# Side-chain changes in a nanobody against a bacterial carrier domain-containing protein

The target is a carrier domain-containing protein from bacteria: MIDKNAVKEQIATFLKQPVSRLQDDTSLTSLVVESFILVEMIIDLQDAFGLRLVQEDMKDVKTVGDLTKLFVSRAGAAS

The starting nanobody, numbered sequentially along its chain: QVQLVESGGGLVQAGGSLRLSCAASGYFSSIQIMGWFRQAPGKEREGVAAMDMRSGIPLYADSVKGRFTISRDKGKNTVYLQMDSLKPEDTATYYCAARTRLTPHNTELHWGQGTQVTVSS

No experiment stands behind the structures or binding outcomes described here; all are predictions.

## G35N + A97V

G35N + A97V may render the binder far less potent than the template, the best design so far, which here is the starting nanobody. In the template, A97 in CDR3 rests against the target's F36, and G35 in CDR1 just grazes the same ring. The variant cannot be placed on the target with confidence. Both changes enlarge small residues, so they may take up room the ring needs, though their effects cannot be separated.

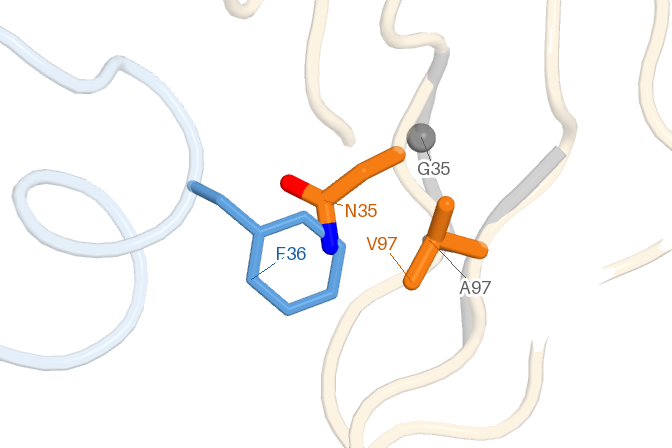
G35N + A97V near the target's F36, with the variant laid onto the template's pose, old side chains in gray, new ones in orange and target residues in blue. Here and below, any dashes link polar atoms that lie close in one sampled model; the discussion ignores those that don't recur across predictions.

## I33E

When I33E is introduced into the template, predicted binding declines. The binder's I33, in CDR1, lies against F36, V39, E40 and I43 on a target helix, and with glutamate no reliable pose emerges. A likely reason is that a carboxylate suits this mostly hydrophobic patch poorly and brings a like charge close to the target's E40.

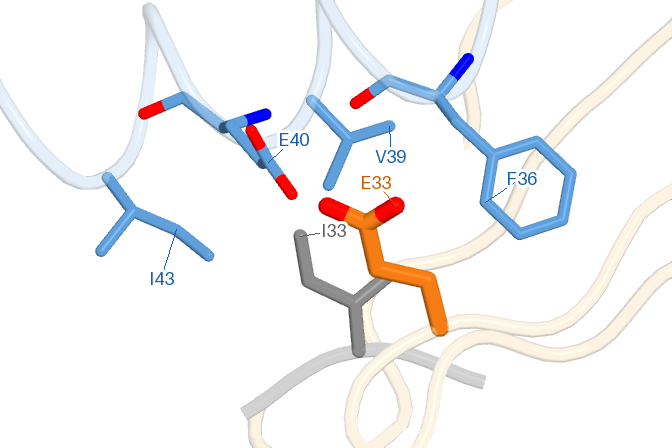
I33E beside the target's F36, V39, E40 and I43.

## L59E

For L59E, the predicted outcome is a gain of affinity. Leucine at this CDR2 position touches the target's L38 and V39; glutamate keeps those contacts and adds S35 and I42. No salt bridge appears, so the benefit may come from fit: glutamate's methylene groups can lie along a hydrophobic surface while its charged tip stays solvated. This variant becomes the template.

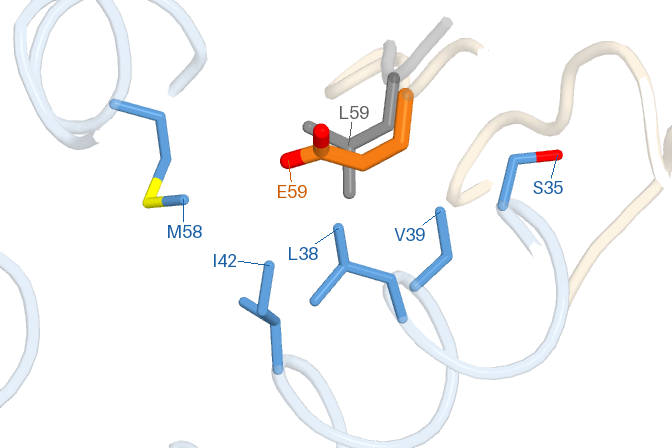
L59E with the target's S35, L38, V39, I42 and M58.

## M34I + I57T + R99S

M34I + I57T + R99S presumably makes the binder far inferior to the template. Before the changes, M34 in CDR1 only brushes the target's F36, I57 in CDR2 covers the target's L53, V54, Q55 and M58, and R99 in CDR3 rests on F36 and forms a salt bridge with E40. Afterwards the binding mode is uncertain. Threonine offers less hydrophobic surface and serine cannot make the salt bridge, so either could contribute, as could M34I.

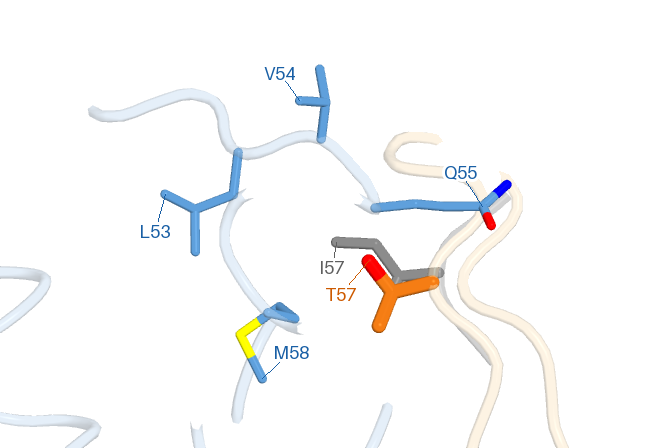
I57T near the target's L53, V54, Q55 and M58, with the variant laid onto the template's pose.

## I33W + D52L + P58H

I33W + D52L + P58H may leave the binder much less potent than the template. I33 normally sits on the target's F36, V39, E40 and I43, while in CDR2, D52 meets the target's I43 and P58 meets Q55. The variant yields no dependable complex. Tryptophan may be too large for the space isoleucine fills, but the other changes could matter as much.

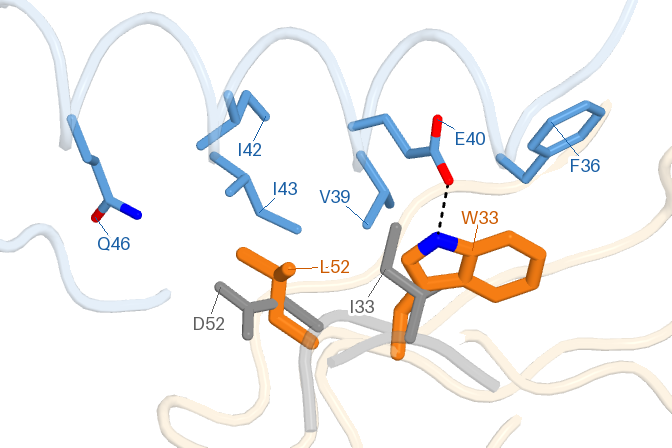
I33W and D52L with the target's F36, V39, E40, I42, I43 and Q46.

## Q32K + D52S

With Q32K + D52S in the template, binding is expected to weaken. The binder's Q32, in CDR1, and D52 both lean on the target's I43. K32 makes no lasting contact, and the shorter S52 only skims V39 and I43.

Elsewhere, the binder's R54 trades a hydrogen bond with the target's Q46 for a salt bridge with D47. Framework residue G47 loses its backbone hydrogen bond to the target's E34, which the binder's F37 now touches. Reduced coverage of I43 plausibly contributes to the decline.

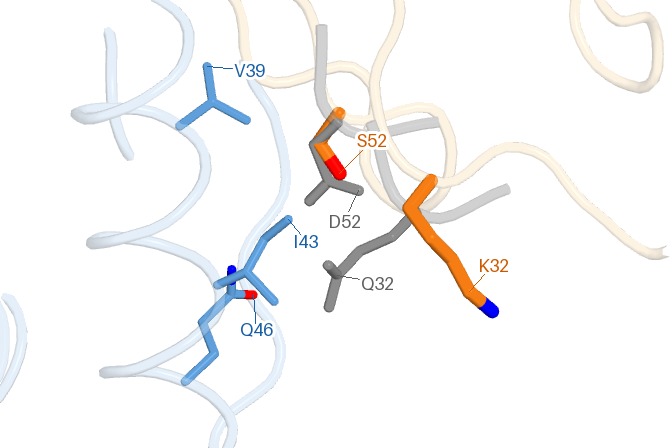
D52S and Q32K near the target's V39, I43 and Q46.

## E59Y + L109F

For E59Y + L109F, the prediction is a large loss of affinity. Tyrosine keeps glutamate's contacts with the target's V39 and I42 and reaches M58, but leaves S35 and L38. In CDR3, F109 touches the target's F36 as leucine does in the template.

The binder's A50 also loses the target's V39 and R54 loses its hydrogen bond to Q46, while R99 gains a salt bridge with D44. These scattered shifts suggest that one or both new rings disturb how the binder sits.

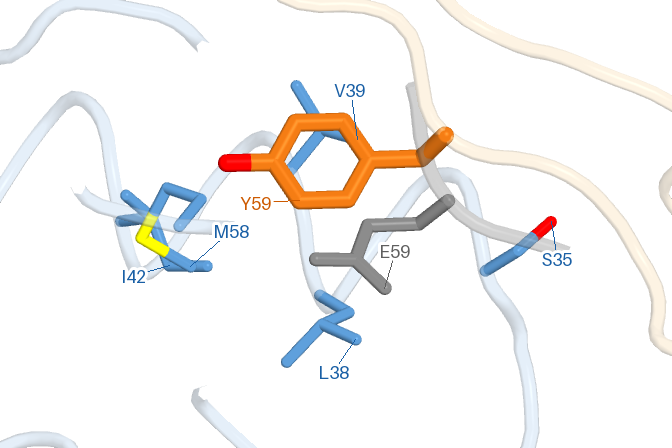
E59Y with the target's S35, L38, V39, I42 and M58.

## R54G

R54G presumably makes the binder inferior to the template. This CDR2 arginine hydrogen-bonds to the target's Q46 and the backbone of L53, and lies against R52 despite their shared charge. Glycine keeps no stable contact. The arginine's reach and hydrogen bonds seem to be worth more than any relief from repulsion, and glycine may also loosen the loop.

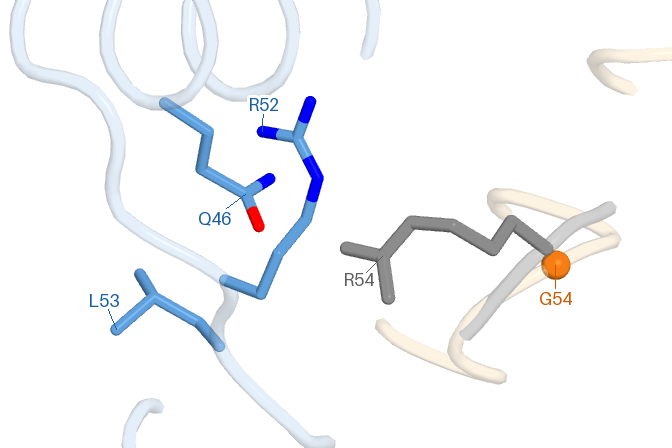
R54G beside the target's Q46, R52 and L53.

## Q32F + M34F + I57M

Q32F + M34F + I57M may render the binder less potent than the template. F32 retains the contact with the target's I43, and F34, like methionine, hardly reaches F36. M57 holds on to the target's Q55 and M58 but gives up L53 and V54, so a flexible hydrophobic chain may not substitute for a branched one.

The binder's R54 loses its hydrogen bond to Q46, and both R54 and R101 form salt bridges with the target's D47. New ion pairs evidently do not guarantee a better prediction.

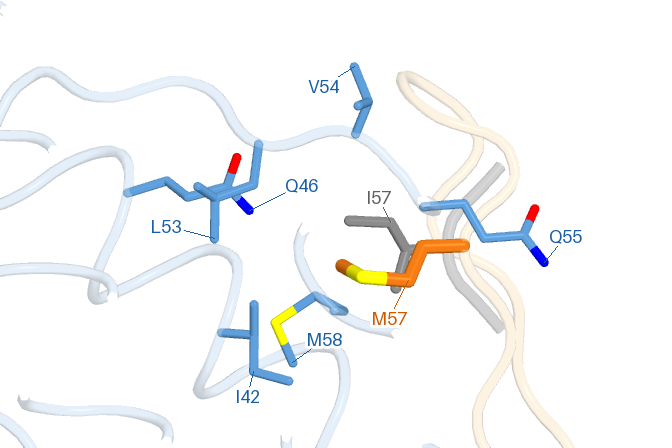
I57M with the target's I42, Q46, L53, V54, Q55 and M58.

## I57Q

When I57Q is introduced into the template, predicted binding falls sharply. Isoleucine spans the target's L53, V54, Q55 and M58, whereas the glutamine variant finds no convincing placement. This single change shows that position 57 matters in its own right. An amide probably pays to shed its water on this largely nonpolar patch and gets little in return.

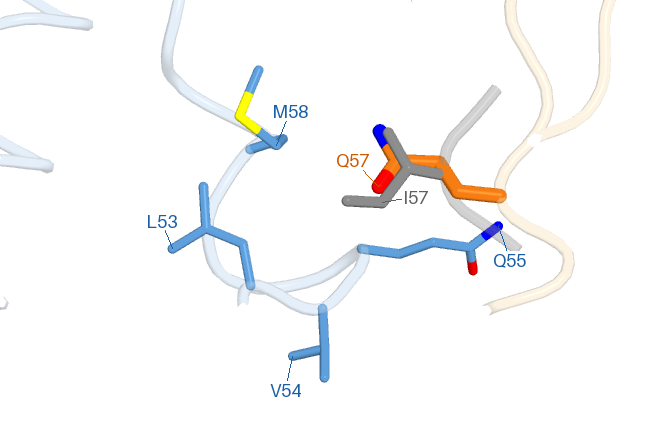
I57Q near the target's L53, V54, Q55 and M58.

## M34A + R99K + N106V

For M34A + R99K + N106V, the computed outcome is a gain of affinity. K99 preserves arginine's contact with the target's F36 and its salt bridge with E40, although it packs less against E40. Position 34 remains at the fringe of F36, and position 106 in CDR3 makes no consistent target contact with either side chain. The contacts do not explain the gain, and no one change can be credited. All three pass into the new template.

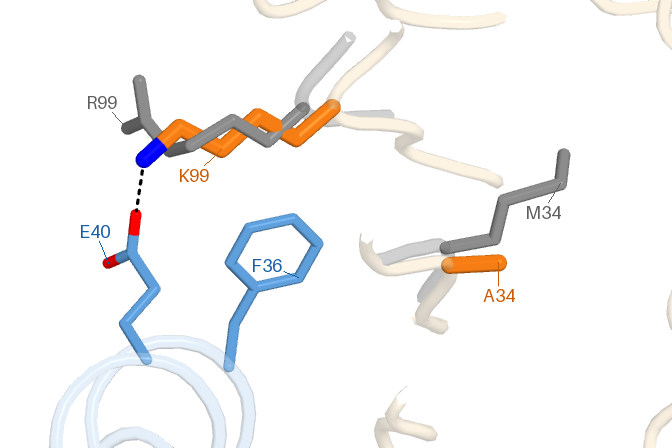
R99K and M34A with the target's F36 and E40.

## S55W

S55W presumably makes the binder much weaker than the template. This CDR2 serine only lightly touches the target's L53 and Q55, and with tryptophan the complex cannot be modelled reliably. A light contact need not mean spare room: the indole may crowd the target or distort the loop that carries the binder's R54 and I57.

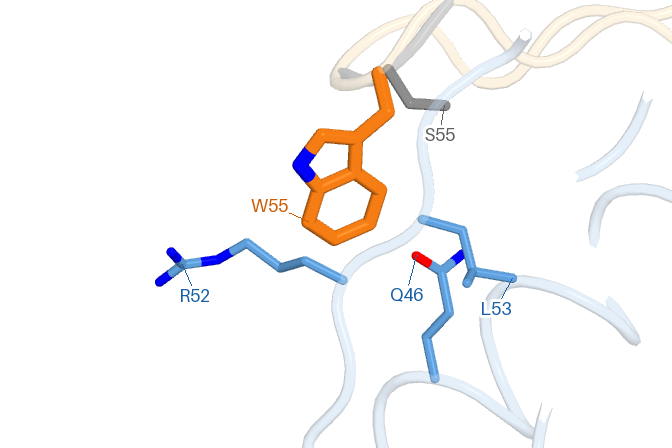
S55W near the target's Q46, R52 and L53.

## I33L + G35S + A50S

I33L + G35S + A50S may render the binder far less potent than the template. All three positions border the target's F36: I33 also meets V39, E40 and I43, G35 is only just in reach, and A50 in CDR2 also meets S35 and V39. The variant has no trustworthy pose. Each change looks mild, but altered branching and new hydroxyl groups together may spoil a close hydrophobic fit.

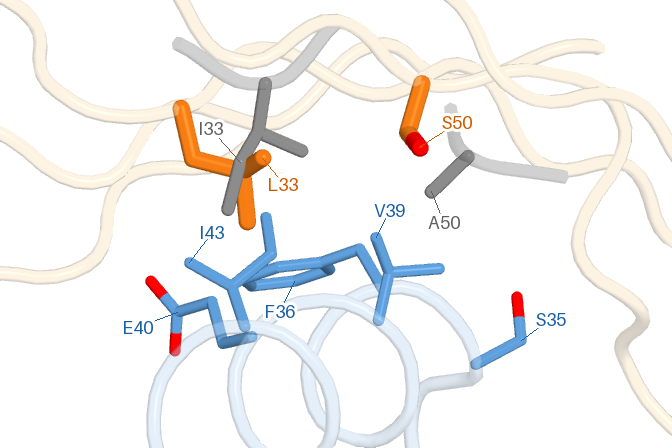
I33L and A50S with the target's S35, F36, V39, E40 and I43.

## A34W

With A34W in the template, binding is predicted to decline. Alanine and tryptophan both make only glancing contact with the target's F36, so the contacts offer no explanation. Position 34 usually points into a nanobody's core, where so large a residue could displace CDR1. That reading is consistent with the earlier variants, in which alanine accompanies a gain and isoleucine and phenylalanine accompany losses.

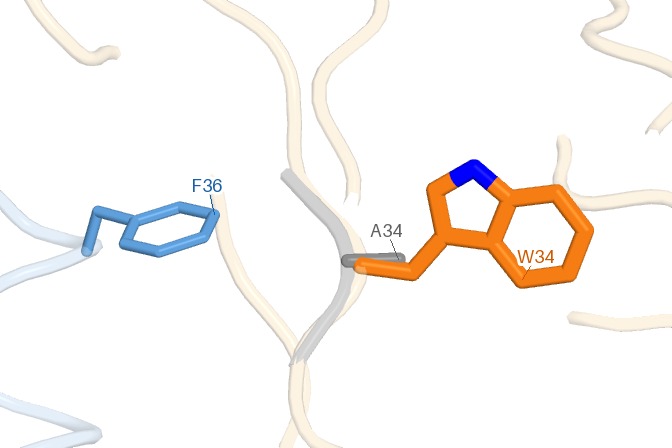
A34W near the target's F36.

## M51V + P58S

For M51V + P58S, the predicted outcome is a gain of affinity. In CDR2, V51 is as marginal to the target's V39 as methionine, and S58 touches the target's Q55 less than proline does. The new contact comes from the binder's unchanged I57, which now reaches the target's I42. The pair may let the loop settle into a closer fit, though neither change is tested alone. Both are carried forward in the template.

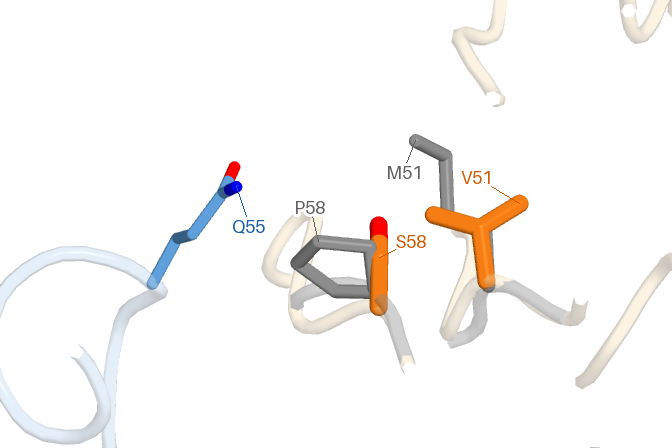
P58S and M51V with the target's Q55.

## L102V + T103G

L102V + T103G presumably leaves the binder on par with the template. Neither CDR3 position engages the target consistently, before or after. Trimming side chains away from the interface appears to cost little and gain little here, and the template is unchanged.

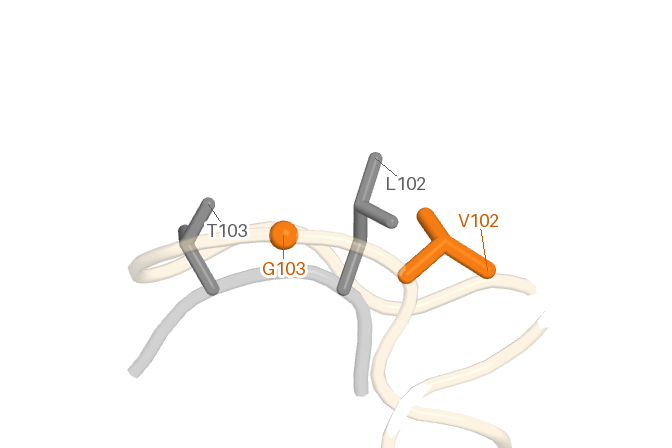
L102V and T103G, with no target residue close enough to be drawn.

## S55G + S58A

S55G + S58A may leave the binder about as potent as the template. The binder's S55 skims the target's L53, V54 and Q55, and S58 skims Q55. In the variant, G55 forms a backbone-to-backbone hydrogen bond with the target's Q55, and the backbone of A58 bonds to that residue too. These bonds may merely replace ones made with water. Small residues seem to be tolerated at both positions, but the template keeps its serines.

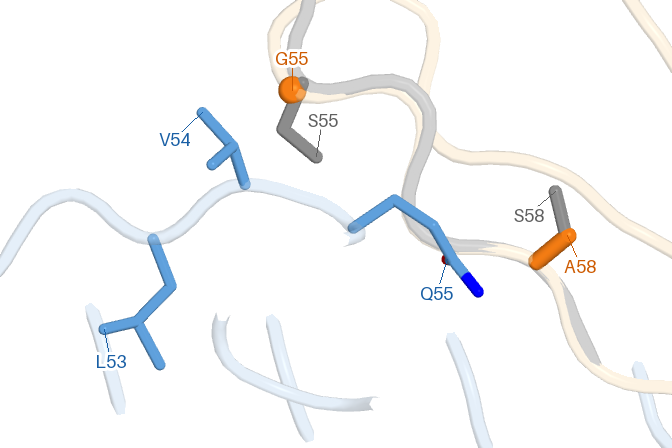
S55G and S58A beside the target's L53, V54 and Q55.

## I57N + L109N

When I57N + L109N is introduced into the template, modelled binding drops steeply. I57 covers the target's I42, L53, V54, Q55 and M58, of which asparagine retains only M58. N109 loses leucine's hold on the target's F36.

The binder gains a backbone hydrogen bond from G56 to the target's Q55, packing of K99 against E40, and a salt bridge from R101 to D47. These apparently cannot make up for hydrophobic contact lost at two sites, in line with the result for I57Q.

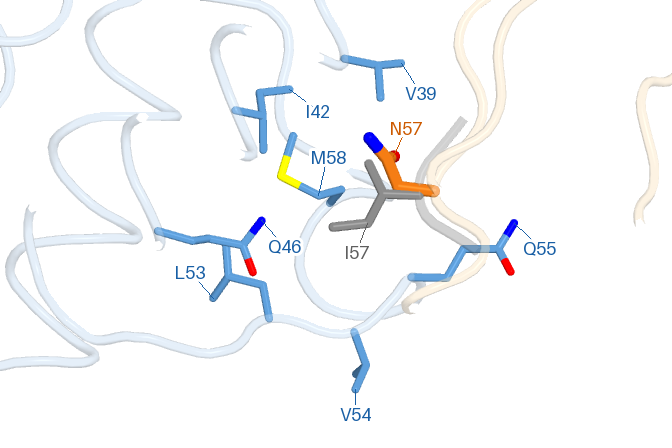
I57N with the target's V39, I42, Q46, L53, V54, Q55 and M58.

## E59L

For E59L, the predicted outcome is a loss of affinity. Restoring leucine keeps the contacts with the target's L38 and V39 but drops S35 and I42. The binder's I57 also loses I42, and R54 loses its hydrogen bond to the backbone of the target's L53. Glutamate is thus preferred to leucine in two backgrounds, perhaps because it helps seat the rest of CDR2. E59 stays.

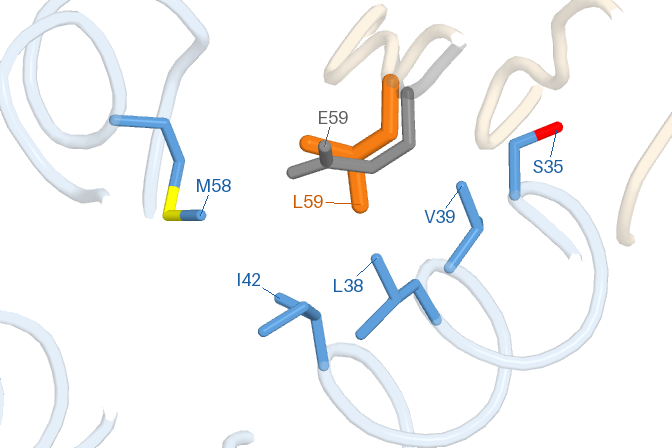
E59L with the target's S35, L38, V39, I42 and M58.

## The resulting design and what the target favors

The best design overall carries M34A + M51V + P58S + L59E + R99K + N106V. It is predicted to bind far better than the starting nanobody, with moderate confidence in the modelled interface.

Its sequence is: QVQLVESGGGLVQAGGSLRLSCAASGYFSSIQIAGWFRQAPGKEREGVAAVDMRSGISEYADSVKGRFTISRDKGKNTVYLQMDSLKPEDTATYYCAAKTRLTPHVTELHWGQGTQVTVSS

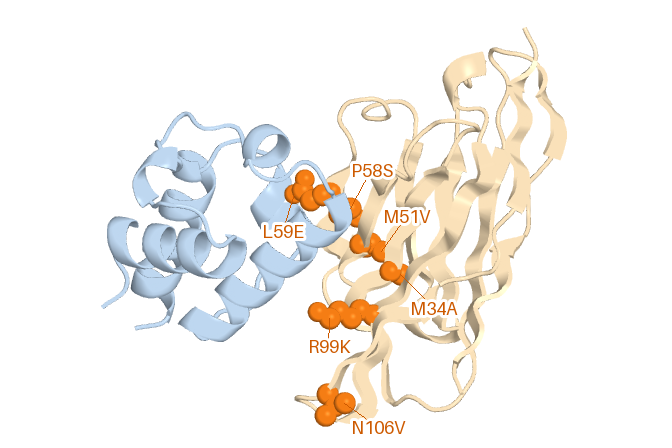
The final complex, with the target in pale blue, the binder in pale orange and side chains that differ from the start as orange spheres.

The predictions favor a close hydrophobic fit around the target's F36, V39 and I43. The binder supplies it with I33, F37, A50 and L109, while Q32 and D52 flank the target's I43. Small residues at binder positions 35, 50 and 97 seem to leave room for F36, although they are only varied alongside other changes. Isoleucine is the favored residue at binder position 57, where it covers the target's I42 and the stretch from L53 to M58.

Around these patches, the predictions favor long side chains with polar tips. The binder's E59 lies across the target's S35, L38, V39 and I42, R54 hydrogen-bonds to Q46 and the L53 backbone, and lysine or arginine at position 99 pairs with E40. The framework adds hydrogen bonds from the backbones of G47 and A49 to the target's E34 and S35, and from D62 to T29.

The predictions argue against a negative charge at binder position 33, polar residues at 57, removal of the arginine side chain at 54, and tryptophan at 34 or 55. Extra salt bridges to the target's D44 or D47 do not rescue variants that lose packing. Against this target, modelled affinity fares best when the hydrophobic contacts are preserved and the residues around them are adjusted.